The starting design is an antibody Fv modelled against the strands and adjoining loops of a DUF2007 domain-containing protein from Planctomycetia. The target sequence may represent just one domain of that protein.

Target: MRVDICSREDMETQALLLQALAEIGAIPDQGAILDLPLGQGLHRFIAPDGMLTVFADAWGVDLEGPDDLVQRVQMAMAKA

Starting design: VH: EVTLKESGPALVKPTQTLTLTCTFSGFSLSTDSIRFGWIRQPPGKALEWLANIQSDDDKDYNPSLKNRLTISKDTSKNQVVLTMTNMDPVDTATYYCARKVPGQGLVWGQGTMVTVSS VL: DIQMTQSPSSLSASVGDRVTITCLASEDINNLLAWYQQKPGKAPKLLIYAADTLESGVPSRFSGSGSGTDYTLTISSLQPEDFATYYCQQGYSPPLTFGGGTKVEIK

Here is the predicted structure of the unmutated complex.
């Protein structure tokens, strides 16, 4: 499942995304420390039941991963 | 299934303004979060990026053409529009609209050939 | 602007050969690189995104590698349908520049 999250300069929505990832137990790969706005590149997150990738590119911020994990992130973001 | 179709004039005279329209089906600009771009390719030459527009109306332009380009969207018509002013024979190219798929690269329309000639 | 230097500009190879095409970015683009295949008279088709991720439906003989400024597209066993022009594109920052293209011809 792949979803559009926000524009590359929308720090508020990027913060909600990072908070939602933490709430579902998704941890930055290799212990990376992430600043806002997210640096351009691929940001991988490891959860107990799979991997999520956040793309920060010239087009904006996207989320890719297994359908159930992506849906859980979206639900966590909506509760915030 | 999402489809993209470019439309516009096949022939433009030098100094005229080119207006190209990309019409979408299989989604709605009024309800869907979608990102679009325009790319051109002169005959036998490389691809050149022109402009992007995002769902929140954020825009980027090729800086070498910035003063000549305007990109916009019309959500009521489900269209993205590119305007390019002061056309010249060197602007003869196939013009593509393209959609950014989240996490992926671009999905392209079929392209429309625009010839700039007296 | 980020310049994309693609090499070679053209090559000829036989069916079954291993083909390697390179793109050099003028700055670090953090794997935000796509590879496209374009056949004459057709729109480009996405092969690889995120430097190394194969698009759905693309044959496994295509692969991407690299990081930082240096990126490579490899065709492990060239097939007759692979004659085309190949382009890289960086997605890191506008302008979203393409490489100059590599024309692959089958002997």
């Amino acid at each position: 499942m792949r979803v559009d999250i926000c524009s590359r300069e929308d720090m508020e929505t990027q913060a909600l995304l990072l908070q939602a990832l933490a709430e579902i137990g998704a941890i930055p790969d290799q212990g990376a420390i992430l600043d806002l706005p997210l640096g351009q590149g691929l940001h991988r997150f490891i959860a107990p039941d799979g991997m999520l990738t956040v793309f920060a590119d010239a087009w904006g911020v996207d989320l890719e991963g297994p359908d159930d994990l992506v849906q859980r992130v979206q639900m966590a973001m909506a509760k915030a | 299934e999402v489809t993209l179709k470019e439309s516009g004039p096949a022939l433009v005279k030098p100094t005229q303004t080119l207006t190209l329209t990309c019409t979408f089906s299989g989604f709605s600009l009024s309800t869907d979060s979608i990102r679009f771009g325009w790319i051109r390719q002169p005959p036998g030459k490389a691809l050149e990026w022109l402009a992007n527009i995002q769902s929140d109306d954020d825009k980027d332009y090729n800086p070498s053409l910035k003063n000549r380009l305007t990109i916009s969207k019309d959500t009521s018509k489900n269209q993205v529009v590119l305007t390019m002013t002061n056309m010249d024979p060197v602007d003869t190219a196939t013009y593509y609209c393209a959609r950014k798929v989240p996490g992926q690269g671009l999905v392209w329309g079929q392209g429309t050939m625009v010839t700039v000639s007296s | 602007d980020i310049q994309m230097t693609q090499s070679p500009s053209s090559l000829s190879a036989s069916v079954g050969d291993r083909v390697t095409i390179t793109c050099l970015a003028s700055e670090d683009i953090n794997n935000l690189l796509a590879w496209y295949q374009q056949k004459p008279g057709k729109a480009p088709k996405l092969l690889i995104y995120a430097a190394d991720t194969l698009e759905s439906g693309v044959p496994s003989r295509f692969s991407g590698s690299g990081s930082g400024t240096d990126y490579t597209l490899t065709i492990s066993s060239l097939q007759p349908e692979d004659f085309a022009t190949y382009y890289c594109q960086q997605g890191y920052s506008p302008p979203l520049t393409f490489g100059g293209g590599t024309k692959v011809e089958i002997k």

All structures and binding verdicts here come from computation, not from experiment. Residues are numbered sequentially along each chain, rather than by an antibody scheme.

Target Trp59, in a loop, lies among VH Arg35, Asn52, Gln54, Lys100 and Leu106 and VL Leu96. Nearby, VH Arg35 forms salt bridges with target Asp4 and Asp62, and VH Lys100 with target Asp57 and Asp62. CDR-H3 also covers the strand from target Arg2 to Asp4, while VL meets target Gln40 to Leu42, Ala58 and Glu64. This design is the first incumbent, the running best on which each variant is built and against which it is judged.

## Variant 1: VH S33N

VH S33N, in CDR-H1, ranks worse than the incumbent. Serine rests against target Asp4, and asparagine keeps that contact while adding a hydrogen bond. However, VH Arg35 stops packing against Asp4, and VH Asp60 loses its salt bridge to target Arg8. These losses may outweigh the new bond, and serine stays.

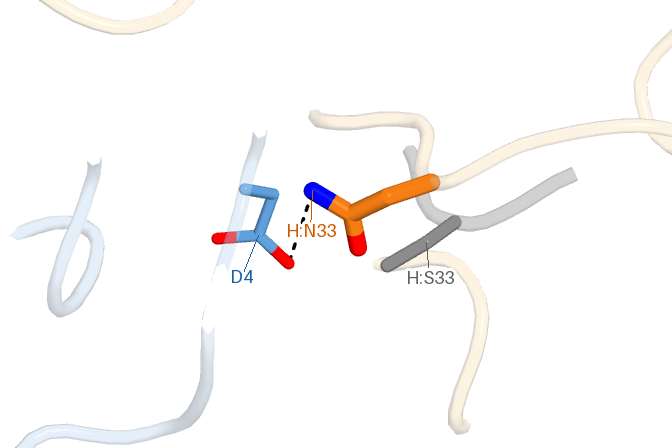
VH S33N beside target Asp4, with the old side chain in gray, the new one in orange and the target in blue. These views use one predicted model apiece and draw its polar contacts as dashes; the description keeps to bonds found in a majority of the models.

## Variant 2: VH Q54Y and K100V

Pairing VH Q54Y in CDR-H2 with VH K100V in CDR-H3 greatly reduces predicted binding. Both original residues touch target Trp59, and the lysine also pairs with target Asp57 and Asp62. The variant cannot be placed reliably on the target. Removing a positive charge from an acidic patch is a plausible cause, but the swaps are not tested separately. Neither is kept.

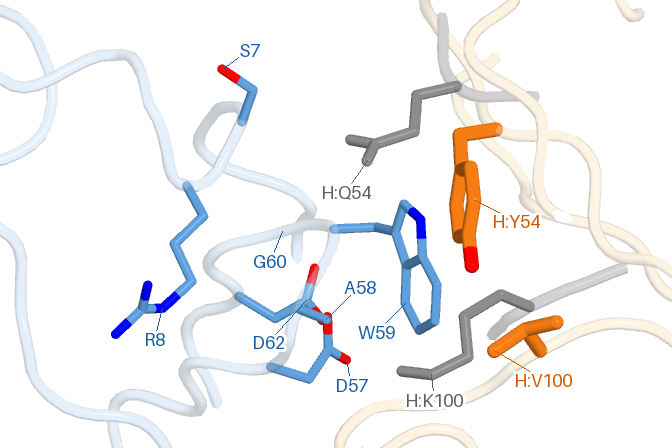
VH Q54Y and K100V with target Arg8, Asp57, Trp59 and Asp62.

## Variant 3: VH K100R

The conservative swap VH K100R is inferior by the score. Like lysine, arginine pairs with target Asp57 and Asp62 and lies against Trp59, but the surrounding contacts shift. VH Gly103 moves its backbone hydrogen bond from target Asp62 to Asp57, VH Pro102 trades target Val3 for Phe55, and VH Gln104 gains a hydrogen bond to Trp59. The bridge from VH Asp60 to target Arg8 also disappears. The bulkier charged group seems to disturb the fit of the loop, and lysine remains.

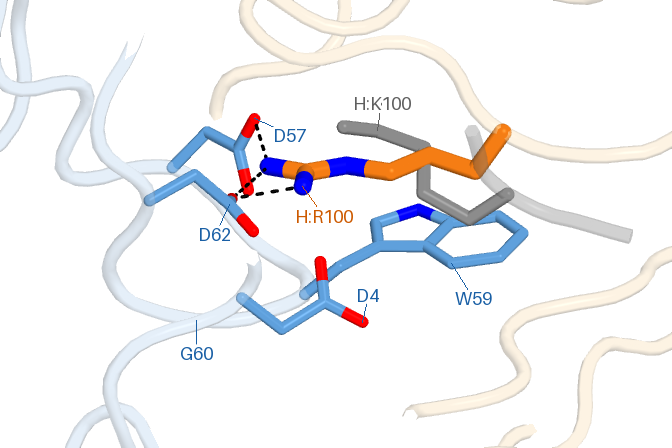
VH K100R among target Asp4, Asp57, Trp59 and Asp62.

## Variant 4: VH Q104K

VH Q104K, in CDR-H3, is predicted to boost binding greatly. Both side chains lie against target Arg2, and lysine brings a like charge close to it, which would normally be unfavorable. Meanwhile, the VH Gly103 backbone gains a hydrogen bond to Arg2 and VL Leu32 reaches target Phe55, although VL Tyr49 loses its bond to target Glu64. The benefit may come from these neighboring adjustments, since the lysine's own contacts do not explain it. This variant becomes the incumbent.

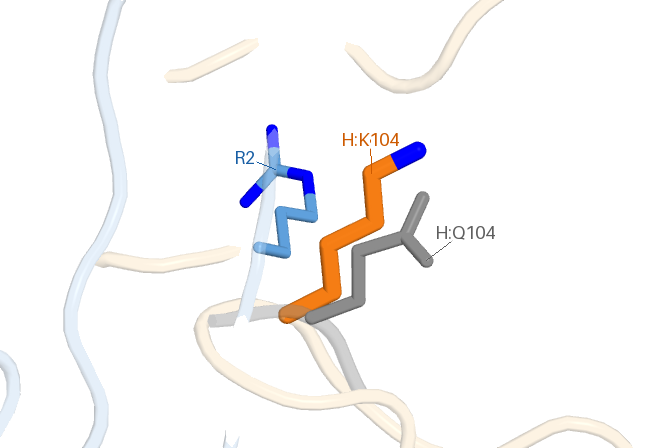
VH Q104K next to target Arg2.

## Variant 5: VH S33I

With VH S33I, the design ranks far worse. Isoleucine touches target Asp4 just as serine does, so the contacts leave the drop unexplained. Taken with the asparagine result, it suggests that this spot suits a small side chain. Serine is retained.

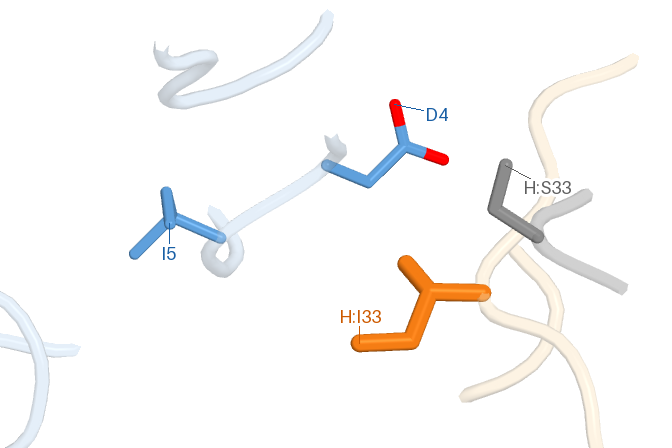
VH S33I with target Asp4 and Ile5.

## Variant 6: VH G103I and VL A50G

The combination of VH G103I in CDR-H3 and VL A50G in CDR-L2 is far inferior by the score. In the incumbent, the glycine backbone hydrogen-bonds to target Arg2 and Asp62, and the alanine meets target Leu42. No dependable model of the new complex emerges. A branched side chain could distort the loop, and losing the alanine methyl could loosen packing, but either might be responsible. Both swaps are dropped.

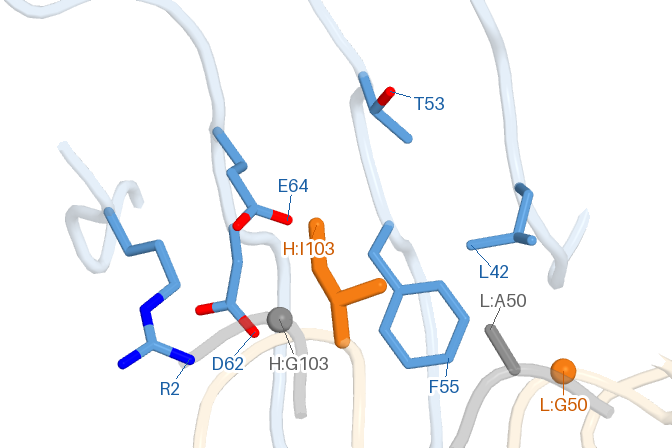
VH G103I and VL A50G with target Arg2, Leu42, Phe55 and Asp62.

## Variant 7: VL T53R

Predicted binding is improved by VL T53R in CDR-L2. Threonine has no consistent contact with the target, whereas the longer arginine reaches target Glu64 and forms a salt bridge. That pairing apparently outweighs the proximity of the positively charged target Arg44. The swap joins VH Q104K in the incumbent.

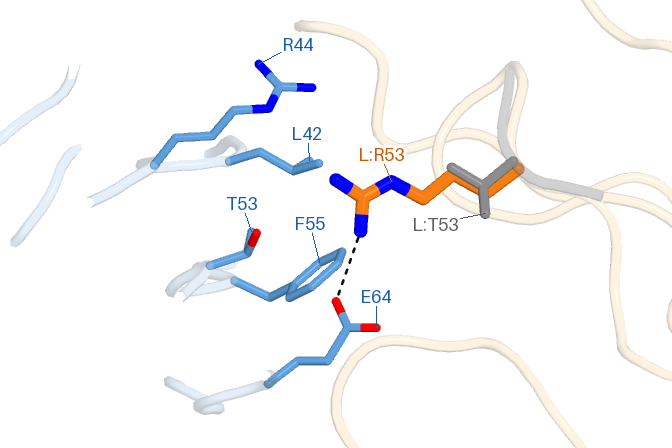
VL T53R near target Leu42, Arg44 and Glu64.

## Variant 8: VH Q54Y and P102Y

Together, VH Q54Y and the CDR-H3 swap VH P102Y rank worse. VH Gln54 only grazes the target in the incumbent, while tyrosine there packs against target Trp59 and hydrogen-bonds to the Ala58 backbone. VH Tyr102 keeps proline's contacts with target Arg2 and Val3 but exchanges Asp62 for Asp4.

VL gains contacts with target Gly41, Phe55 and Glu64, yet VH Lys100 loses its bridge to target Asp62 and VH Gly103 its bond to target Arg2. Disturbing CDR-H3 may cost more than the additions return, though neither swap can be singled out. The incumbent stands.

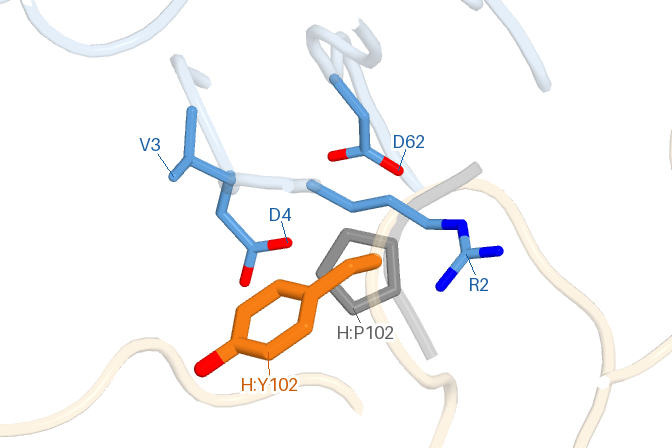
VH P102Y with target Arg2, Val3, Asp4 and Asp62.

## Variant 9: VL G91N

VL G91N, in CDR-L3, leaves predicted binding essentially unchanged. The hydrogen bond to target Ala58 runs from backbone to backbone and survives the swap, which probably explains why the added side chain matters little. Glycine stays.

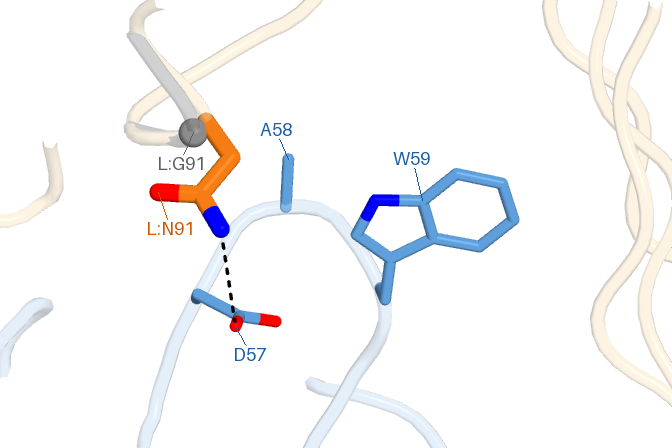
VL G91N beside target Asp57, Ala58 and Trp59.

## Variant 10: VH Q54M and S55R

The adjacent CDR-H2 swaps VH Q54M and S55R are together superior by the score. The original residues make only glancing contact. Methionine now lies against target Trp59, while arginine forms a salt bridge with target Asp4, hydrogen-bonds to its backbone and touches Cys6. VH Arg35 gives up its packing against Asp4 and its bonds to the backbone of target Cys6 and Val61.

A flexible nonpolar chain suits the tryptophan ring and a positive charge suits the aspartate, so either or both could supply the gain. Both enter the incumbent.

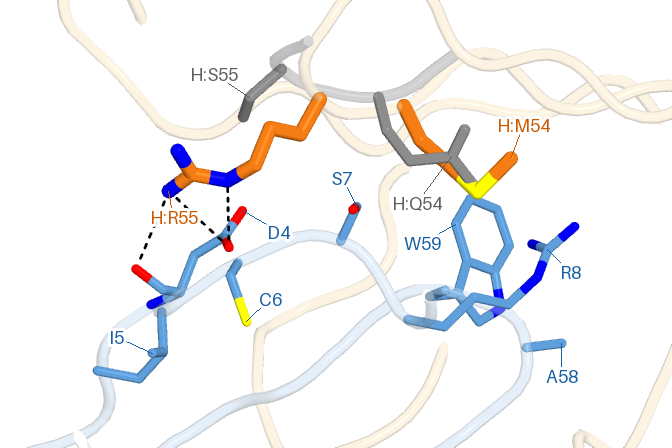
VH Q54M and S55R with target Asp4, Cys6, Ala58 and Trp59.

## Variant 11: VL Y49D

The framework swap VL Y49D is predicted to diminish binding sharply. In the incumbent, tyrosine both packs against and hydrogen-bonds to target Arg2. Aspartate substitutes a salt bridge, and VH Pro102 gains contact with target Val3, but VH Gly103 loses its bond to Arg2. The aromatic ring may position that arginine in a way that a short acid cannot. Tyrosine is kept.

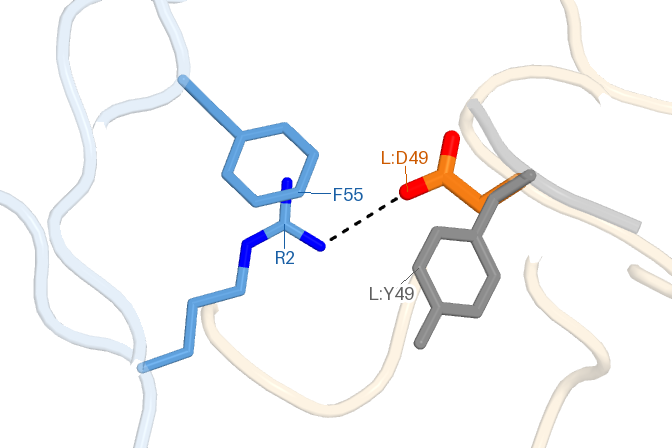
VL Y49D near target Arg2 and Phe55.

## Variant 12: VH K100Y

VH K100Y ranks far worse. Tyrosine still touches target Trp59, but a hydrogen bond to target Arg2 replaces the salt bridge to Asp57. VH Gly103 and VL Tyr49 both lose their own bonds to Arg2. New contacts elsewhere with target Asp4, Thr53 and Glu64 evidently do not compensate. Since arginine also fares worse here, both the charge and the slim shape of lysine seem to matter, and it stays.

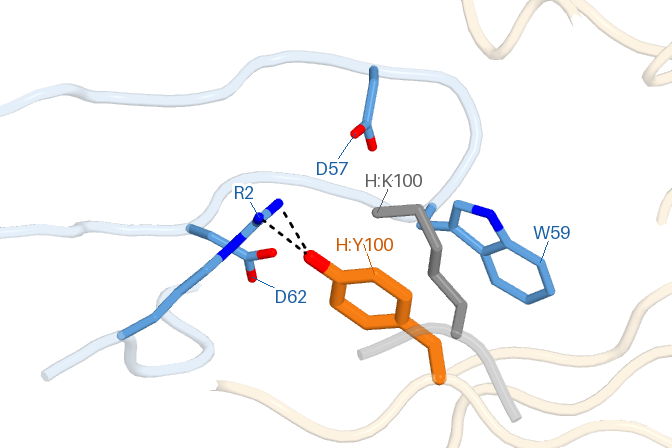
VH K100Y among target Arg2, Asp57, Trp59 and Asp62.

## Variant 13: VH R35N

Predicted binding is about unchanged with VH R35N in CDR-H1. Asparagine keeps the contact with target Trp59 but gives up the salt bridges to Asp4 and Asp62, and VH Ser33 no longer packs against Asp4. In possible compensation, VH Lys100 regains its bridge to Asp62 and VH Pro102 settles against target Arg2 and Val3. The swap is not carried forward.

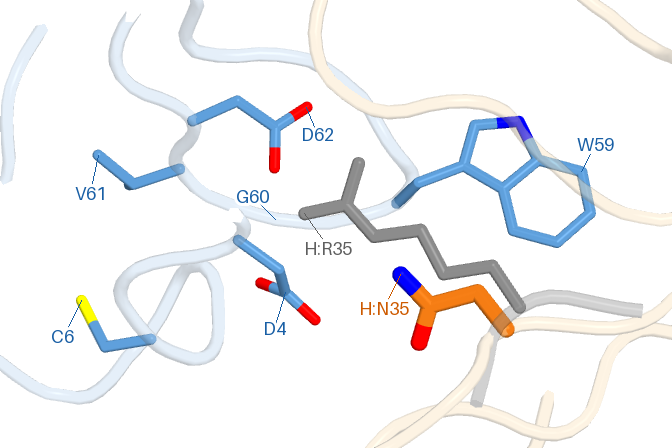
VH R35N with target Asp4, Trp59 and Asp62.

## Variant 14: VL L32Y and L96D

VL L32Y in CDR-L1, combined with VL L96D in CDR-L3, is far inferior by the score. VL Leu32 originally covers target Gln40, Gly41 and Asp57, and VL Leu96 meets target Ala58 and Trp59. The variant's placement is too uncertain to assign new contacts. Crowding by tyrosine or burial of an acid beside the tryptophan could each be the cause. Both leucines remain.

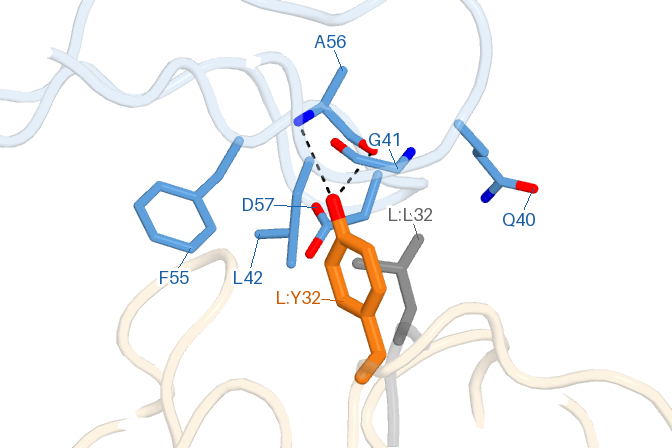
VL L32Y near target Gln40, Gly41, Phe55 and Asp57.

## Variant 15: VH P102M and VL L32N

VH P102M with VL L32N strongly reduces predicted binding. Methionine retains proline's contact with target Asp62, adds Val3 and Asp4, and bonds to Arg2 through its backbone. Asparagine, however, only skims the surface that leucine covers. VH Gly103 and VL Tyr49 lose their bonds to target Arg2, and VL Ala50 comes away from target Leu42. The cost may lie in looser VL packing, the rearrangement around Arg2, or both. Neither swap is adopted.

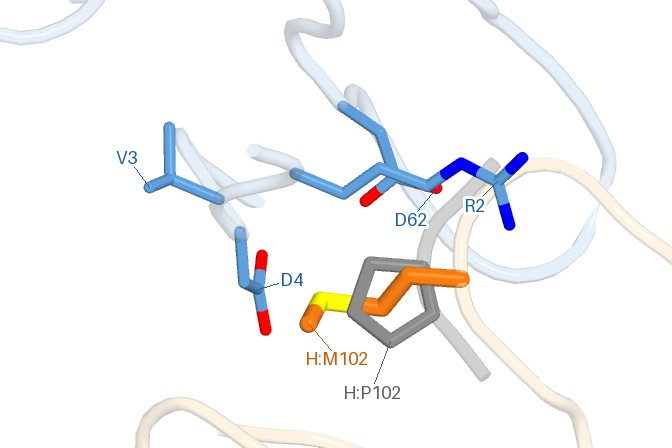
VH P102M with target Arg2, Val3, Asp4 and Asp62.

## Variant 16: VH R35F

VH R35F is predicted to diminish binding greatly. Phenylalanine lies against target Asp4 and Trp59 without arginine's salt bridges, and VL Pro94 loses contact with target Ala58. Asparagine gives up the same bridges at no clear cost, so the likelier problem is a rigid, nonpolar ring beside acidic residues. Arginine stays.

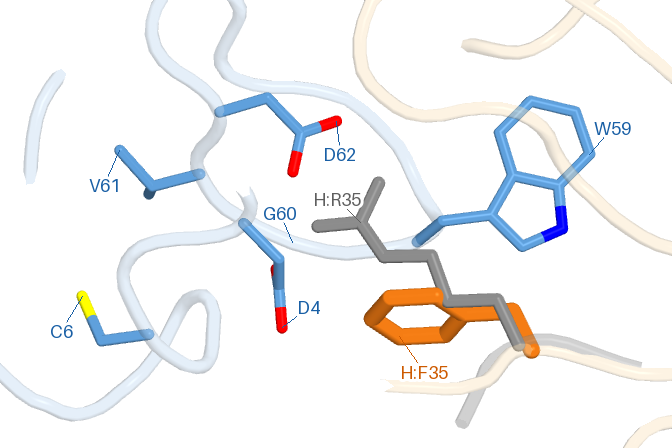
VH R35F beside target Asp4, Trp59 and Asp62.

## Variant 17: VH D60V and VL P94L

VH D60V in CDR-H2 plus VL P94L in CDR-L3 ranks about level with the incumbent. Valine loses the salt bridge to target Arg8, while leucine preserves proline's contact with target Ala58. VL Leu96 lets go of Ala58, but VH Arg35 and Pro102 gain packing along target Arg2 to Asp4. The bridge may be dispensable, or the changes may cancel. The incumbent is retained.

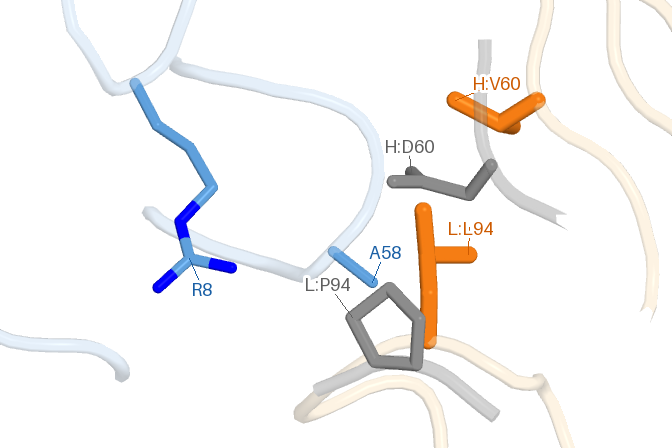
VH D60V and VL P94L with target Arg8 and Ala58.

## The resulting design

The best design overall carries VH Q54M, S55R and Q104K with VL T53R. It ranks far better than the start, and its interface is modelled with confidence.

Final design: VH: EVTLKESGPALVKPTQTLTLTCTFSGFSLSTDSIRFGWIRQPPGKALEWLANIMRDDDKDYNPSLKNRLTISKDTSKNQVVLTMTNMDPVDTATYYCARKVPGKGLVWGQGTMVTVSS VL: DIQMTQSPSSLSASVGDRVTITCLASEDINNLLAWYQQKPGKAPKLLIYAADRLESGVPSRFSGSGSGTDYTLTISSLQPEDFATYYCQQGYSPPLTFGGGTKVEIK

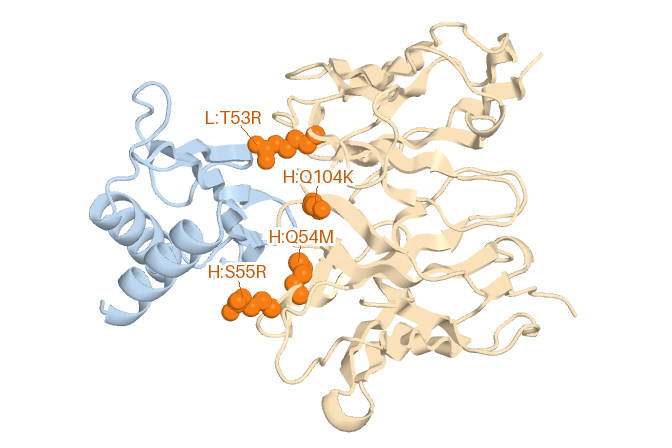
The whole final complex, with the target in pale blue, the binder in pale orange and the side chains that differ from the start as orange spheres.

The predictions favor a binder that surrounds target Trp59 with nonpolar packing, here including VH Met54, VH Leu106 and VL Leu96, and meets the target's acids with positive side chains. Lysine is preferred at VH 100, facing target Asp57, and arginine at VL 53, facing target Glu64. VH Arg55, facing target Asp4, is favored as a pair with VH Met54.

Around target Arg2, the favored arrangement is lysine at VH 104, tyrosine at VL 49 and a backbone hydrogen bond from VH Gly103, a bond that several lower-ranked variants lose. VH 33 does best as a small serine, and VH 35 accepts a polar arginine or asparagine. Keeping VH Pro102 and Gly103 and VL Leu32, Ala50 and Leu96 looks prudent, though that evidence comes only from paired swaps.

The predictions argue against aromatic rings at VH 35 or 100, larger side chains at VH 33 and aspartate at VL 49. They also caution against adding a hydrogen bond or salt bridge at the expense of the contacts that seat CDR-H3 on the target.